Researcher: The target is a PepSY domain-containing protein from Actinomycetota: MEVSKKRASQLVGLSERASELCAEINGWGYRVVQRDGEDFAVTMDYRSNRINVKIKDDEVTEVTVG

The starting binder is a nanobody: EVQLQESGGGLVQAGGSLRLSCAASGSIGNFDLMGWYRQAPGKQREVVAVITRRGSPYYVDSVKGRFTISRDNAKNTVYLQMNSLKPEDTAVYYCNVELPKSPNPSEWGKGTLVTVSS

Here is the predicted structure of the unmutated complex.
């Protein structure tokens, strides 16, 4: 199921857990690409059904599709 | 500590409507996520709808177009408008809220029974 960028961007400001639950409800893939300034090694692929989140102090700061 | 009270359940004929409410009281924060879950006899509790702090709703496919979730942040209350009800919607409906900070404490209501007859 493809990610709606408008709906995905509304996850900014939620806790990591709440954003993960919302992704699950929408049938989206979910991965954390950065937490508290530390970048994680992630695959270089693109998926239209996955969101990538950055977390700071248990809060989503950025959401991208891919 | 947060306490939840659901209301609005009952017996309704297929095709009918009900509106569930869940008011939170106690030590009230700005809830990150509020939502409705349901459990039919002999089944696991399943998510029905959730709504974010910013008011963005999310629904499972089986209720899209029939149910509407909303929240009133000033009253710390979440609502579920259920239209075009079907016998398969029969279940105990539970309210759930989650706070925004880790650990993300969550609270469950006691449940309200919805029975949809043919």
């Amino acid at each position: 199921m493809e990610v709606s960028k408008k709906r995905a961007s509304q996850l900014v400001g939620l806790s990591e857990r709440a954003s993960e639950l919302c992704a699950e409800i929408n049938g989206w893939g979910y991965r954390v690409v950065q937490r508290d300034g530390e970048d994680f090694a992630v695959t270089m692929d693109y998926r239209s059904n996955r969101i990538n989140v950055k977390i700071k102090d248990d809060e989503v700061t950025e959401v991208t599709v891919g | 500590e947060v306490q939840l009270q659901e209301s609005g359940g009952g017996l309704v004929q297929a095709g009918g409507s009900l509106r569930l409410s869940c008011a939170a009281s106690g030590s009230i924060g700005n809830f990150d996520l509020m939502g409705w879950y349901r459990q039919a006899p002999g089944k696991q509790r399943e998510v029905v709808a959730v709504i974010t702090r910013r008011g963005s709703p999310y629904y499972v496919d089986s209720v899209k177009g029939r149910f509407t979730i909303s929240r009133d942040n000033a009253k710390n209350t979440v609502y579920l408008q259920m239209n075009s009800l079907k016998p398969e919607d029969t279940a105990v409906y539970y309210c759930n809220v989650e706070l925004p900070k880790s650990p993300n404490p969550s609270e469950w209501g006691k449940g309200t029974l919805v029975t949809v007859s043919s």

How does it sit on the target?

Modeller: All structures and binding changes here are computed, with nothing measured in the lab. Numbering is sequential along each chain, not an antibody scheme.

In the binder's CDR1 loop, Asp32 hydrogen-bonds to target Ser15, and Leu33 lies against a target helix. Framework residues Val47 and Val50 cover target Ile25. CDR2 runs along the target from Arg7 to Leu14, while in CDR3, Glu98 forms a salt bridge with target Arg17.

Researcher: The first trial changes binder Ser102 to Ala, in CDR3. Is it predicted to improve on the starting design?

Modeller: No, they are roughly equal. The serine's backbone hydrogen-bonds to target Asp58, whereas alanine makes no lasting contact, so that bond seems to contribute little. Ser102 stays.

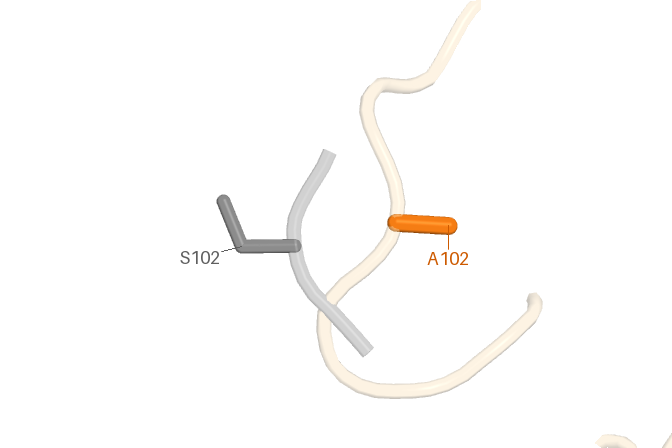
Binder Ser102 to Ala, with the old side chain gray and the new one orange; target residues, blue in close-ups, are too distant to appear here. Each close-up shows one of several predicted models, with close polar atoms joined by dashes; the text counts only contacts that most of the models share.

Researcher: Is binding preserved with binder Arg54 to Phe, in CDR2?

Modeller: Preserved and greatly improved, by prediction. Arginine hydrogen-bonds to the backbone of target Val12; phenylalanine instead rests against target Gly13 and Leu14. Glycine leaves its backbone accessible and leucine is nonpolar, so this loop plausibly suits a flat, hydrophobic ring. Phe54 joins the running best.

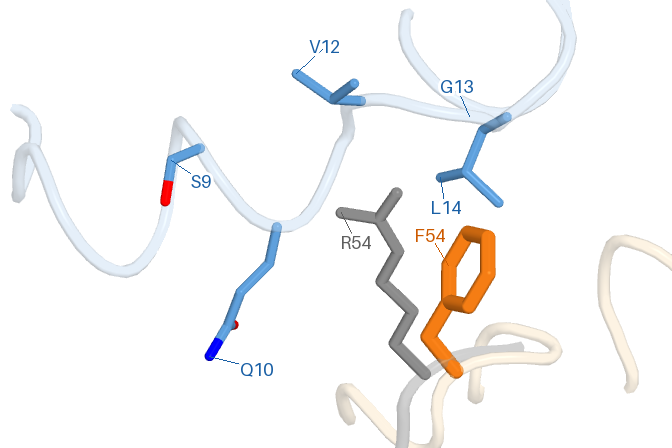
Binder Arg54 to Phe, with target Val12, Gly13 and Leu14.

Researcher: How would you tag binder Ser102 to Tyr: better, worse or tie?

Modeller: A predicted tie. Tyrosine keeps the backbone hydrogen bond to target Asp58 and also leans against that residue, to no evident benefit. The serine is retained.

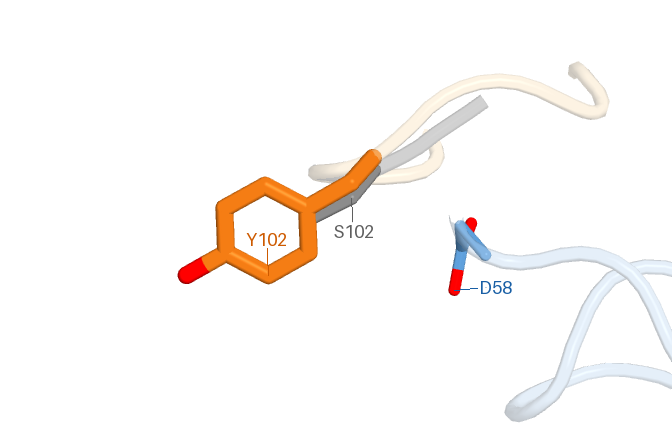
Binder Ser102 to Tyr, with target Asp58.

Researcher: Is binder Pro103 to Tyr, also in CDR3, worth pursuing?

Modeller: No, it is expected to bind worse. Neither residue holds a contact with the target, so the contacts don't explain the loss. Proline restricts the backbone and may help shape the loop.

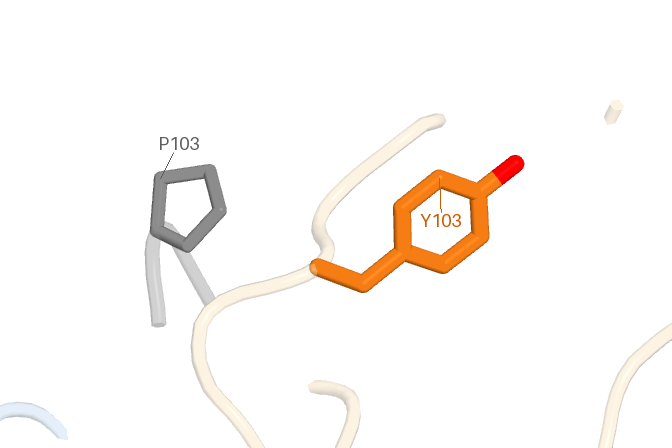
Binder Pro103 to Tyr, with no target residue near enough to draw.

Researcher: Does binder Phe54 to Thr sacrifice binding strength?

Modeller: Yes, a great deal of predicted strength. The ring's packing against target Gly13 and Leu14 disappears, and nothing replaces it. Threonine is probably too short to cover that patch.

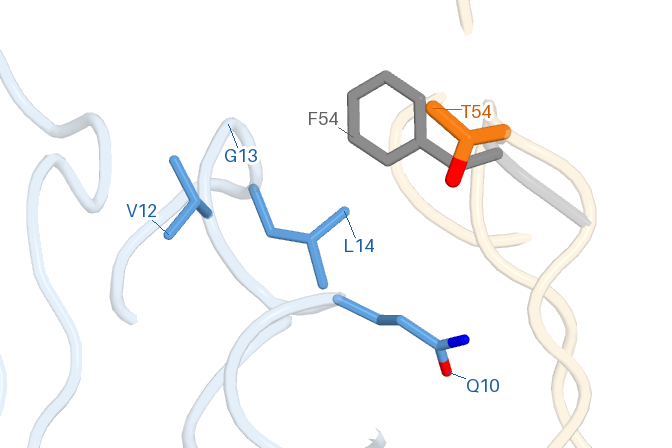
Binder Phe54 to Thr, with target Gln10, Val12, Gly13 and Leu14.

Researcher: Is binder Phe54 to Val predicted to improve on the running best?

Modeller: No, it is a large step backward. Valine also loses touch with target Gly13 and Leu14. It resembles threonine in shape but is nonpolar, which suggests that hydrophobicity without reach is insufficient.

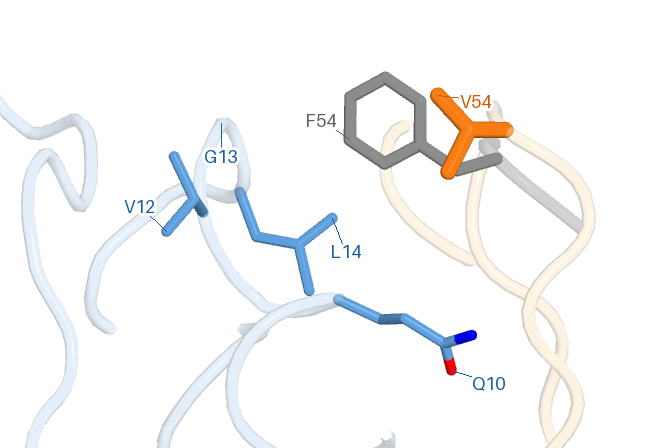
Binder Phe54 to Val, with target Gln10, Val12, Gly13 and Leu14.

Researcher: Is binding preserved with binder Phe54 to Trp?

Modeller: No, modelled binding is reduced, though less than with the small residues. Tryptophan still lies against target Gly13 and Leu14, so its contacts don't account for the drop. Its larger double ring may fit less neatly. Phe54 stays.

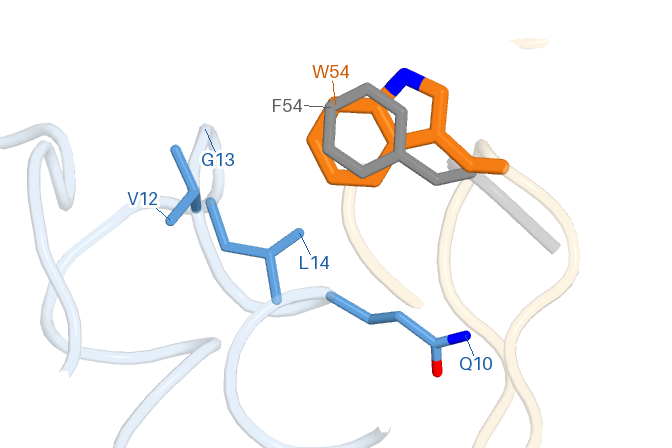
Binder Phe54 to Trp, with target Gln10, Val12, Gly13 and Leu14.

Researcher: Better, worse or tie for binder Asn104 to Lys, in CDR3?

Modeller: Worse, in the prediction. In the running best, the asparagine hydrogen-bonds to target Ser15 and sits against target Arg17. Lysine loses the bond and only grazes the arginine. A short, neutral side chain may be easier to accommodate here than a long, charged one.

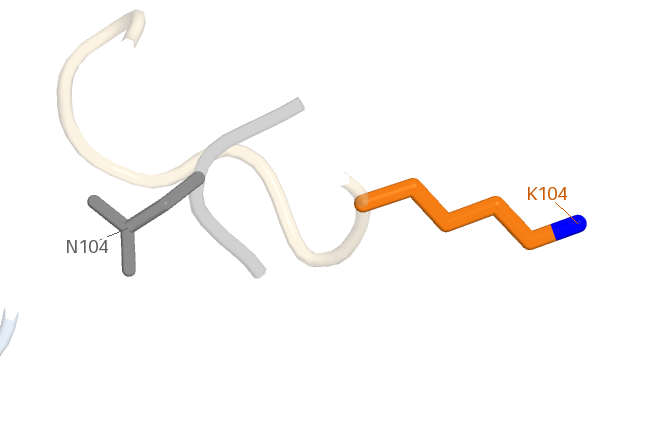
Binder Asn104 to Lys, with no target residue near enough to draw.

Researcher: Is binder Ser56 to Thr, in CDR2, worth pursuing?

Modeller: No, it is predicted to bind worse. Both residues touch target Gln10, but threonine lacks serine's hydrogen bond to it. A new contact between binder Glu98 and target Leu21 doesn't compensate. Threonine branches close to the backbone, which may be awkward here.

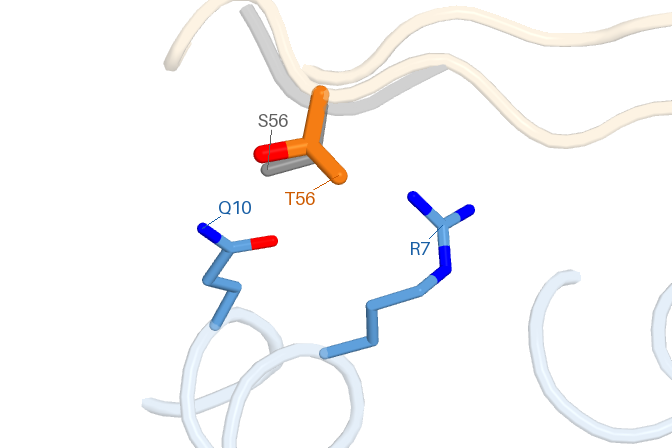
Binder Ser56 to Thr, with target Arg7 and Gln10.

Researcher: Does binder Pro100 to Ala, in CDR3, sacrifice strength?

Modeller: No, computed strength is preserved. Proline only brushes target Ser15 and Asp58, and alanine has no stable contact, so there is apparently little to lose. Binder Glu98 also stops packing against target Arg17, without evident cost. The running best is unchanged.

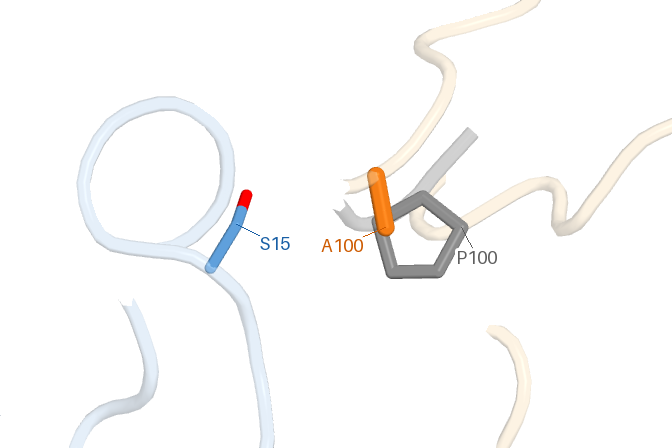
Binder Pro100 to Ala, with target Ser15.

Researcher: Is binder Pro57 to Trp, in CDR2, a predicted improvement?

Modeller: No, a step backward. The backbone hydrogen bond to target Arg7 survives, but the big ring gains no contact, and binder Glu98 loses its packing against target Arg17. That same loss is tolerated in the previous trial, so proline's rigidity may be what matters.

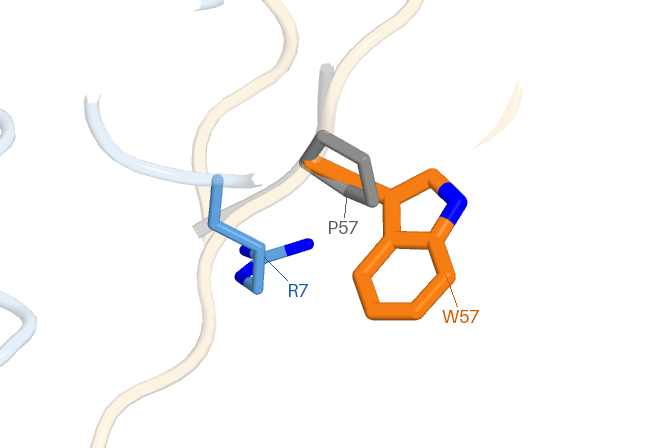
Binder Pro57 to Trp, with target Arg7.

Researcher: Is binding preserved with binder Pro100 to Lys?

Modeller: Preserved and improved, as modelled. Where proline hardly reaches the target, lysine forms a salt bridge with target Glu59 and a hydrogen bond to the backbone of target Gly13. Its long chain and positive tip seem well matched to those partners.

Elsewhere, binder Asp32 settles against target Ser15 and binder Ser106 hydrogen-bonds to target Arg17, while binder Glu98 loses its packing against that arginine. Lys100 is carried forward alongside Phe54.

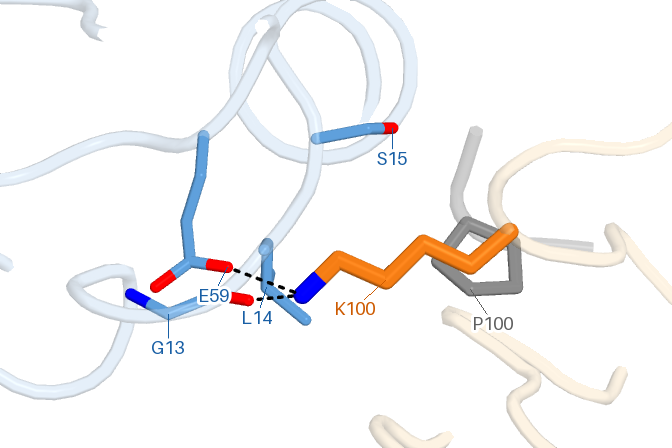
Binder Pro100 to Lys, with target Gly13, Leu14, Ser15 and Glu59.

Researcher: Which tag fits binder Ser56 to His: better, worse or tie?

Modeller: Better, by prediction. Histidine stays against target Gln10 without serine's hydrogen bond, and binder Pro105 gains contact with target Arg17. Threonine loses the same bond and fares worse, so the bond alone cannot decide the outcome. Perhaps a flat ring fits beside the glutamine better than a branched side chain, though the contacts leave this open. His56 joins the running best.

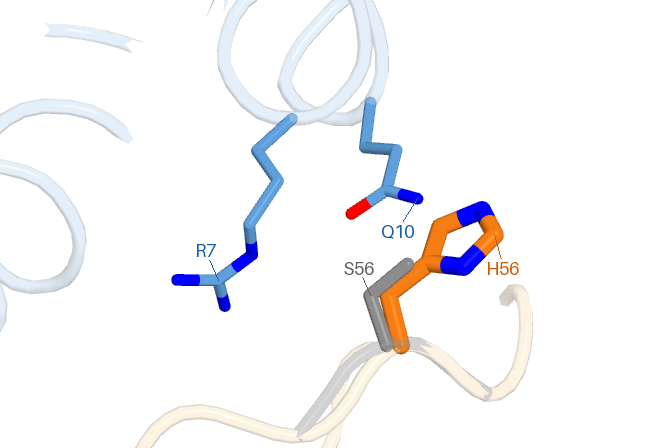
Binder Ser56 to His, with target Arg7 and Gln10.

Researcher: Is binder Asn104 to Glu worth pursuing?

Modeller: No, its expected binding is weaker. By now the asparagine has no persistent target contact, and glutamate finds none either. The losses lie elsewhere: binder Asp32 no longer packs against target Ser15, and binder Pro105 and Ser106 lose their contacts with target Arg17. Since both charges do worse here, asparagine may be supporting the loop's shape.

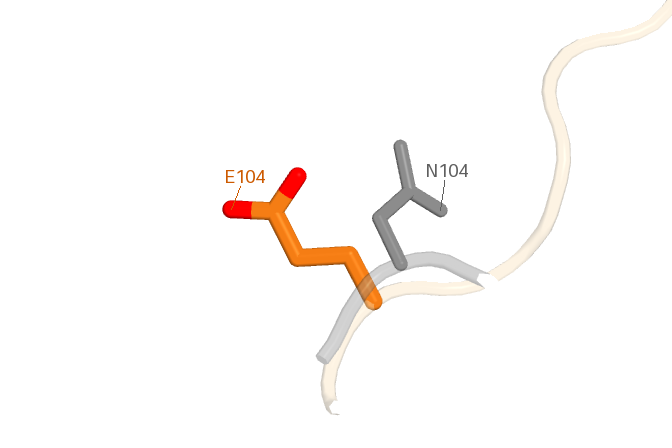
Binder Asn104 to Glu, with no target residue near enough to draw.

Researcher: Does binder Leu33 to Ala, in CDR1, sacrifice strength?

Modeller: Yes, predicted strength falls. Leucine nestles against Ala18, Leu21 and Cys22 on the target helix, and alanine holds none of them. Shortening the side chain probably leaves that nonpolar surface poorly covered.

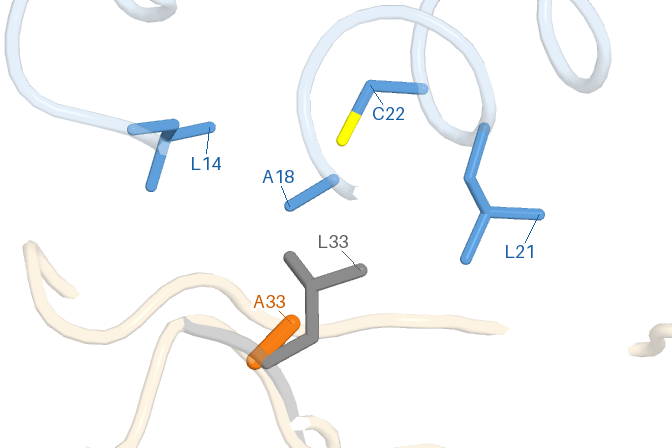
Binder Leu33 to Ala, with target Leu14, Ala18, Leu21 and Cys22.

Researcher: Is binder Tyr58 to Met, in CDR2, predicted to beat the running best?

Modeller: No, they are about level. Tyrosine hydrogen-bonds to the backbone of target Arg7 and touches target Arg7, Leu11, Cys22, Ile25 and Asn26. Methionine keeps only Leu11 and Cys22, while binder Glu98 gains contact with target Leu21. The retained nonpolar contacts may be the important ones, or the gain may offset the losses. Tyr58 stays.

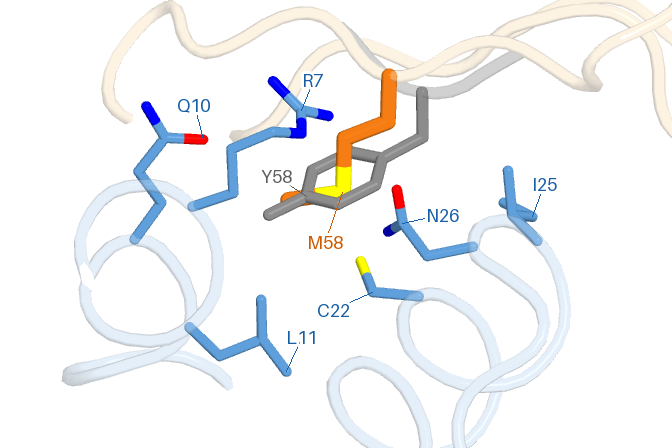
Binder Tyr58 to Met, with target Arg7, Leu11, Cys22, Ile25 and Asn26.

Researcher: Is binding preserved with binder Lys100 to Gln?

Modeller: No, computed binding is reduced. Glutamine keeps neither the salt bridge with target Glu59 nor the hydrogen bond to target Gly13. Binder Asp32, Leu33 and Pro105 also lose their packing against target Ser15, Cys22 and Arg17, respectively. Glutamine is polar but shorter and neutral, which points to lysine's charge, reach or both.

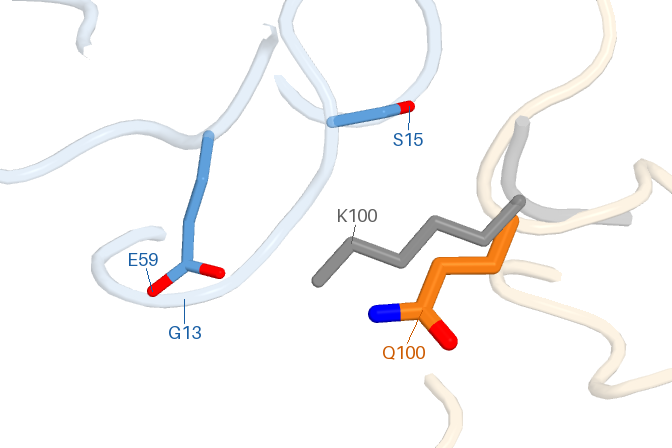
Binder Lys100 to Gln, with target Gly13, Ser15 and Glu59.

Researcher: Which design is best overall?

Modeller: The one with the binder mutations Arg54 to Phe, Ser56 to His and Pro100 to Lys. It is predicted to bind far better than the start, with moderate confidence in the modelled interface.

Its sequence is: EVQLQESGGGLVQAGGSLRLSCAASGSIGNFDLMGWYRQAPGKQREVVAVITRFGHPYYVDSVKGRFTISRDNAKNTVYLQMNSLKPEDTAVYYCNVELKKSPNPSEWGKGTLVTVSS

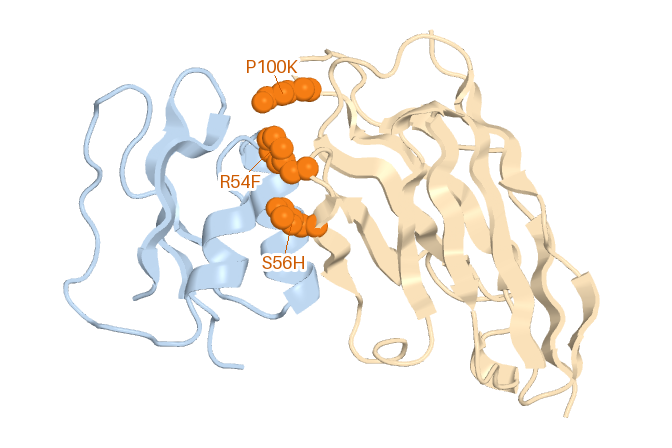
The whole final complex, with the target pale blue, the binder pale orange and the side chains that differ from the start as orange spheres.

Researcher: What does this target want from a binder?

Modeller: The predictions most strongly favor an aromatic ring at binder position 54, preferably phenylalanine, over target Gly13 and Leu14. They also favor a long, positive side chain at binder position 100 to reach target Glu59, histidine at 56 beside target Gln10, and leucine's nonpolar bulk at 33 against the target helix. Binder position 58 accepts tyrosine or methionine over target Leu11 and Cys22, and 102 tolerates both substitutions tried.

Binder Asp32 and Glu98 supply polar links to target Ser15 and Arg17, binder Val47 and Val50 cover target Ile25, and binder Thr52 meets target Leu14, though no trial tests their importance.

In the binder, the predictions argue against small branched residues at 54 above all, and also against tryptophan there, threonine at 56, alanine at 33 and glutamine in place of Lys100. They favor keeping Pro57, Pro103 and a neutral Asn104, which may matter by shaping the loops that meet the target.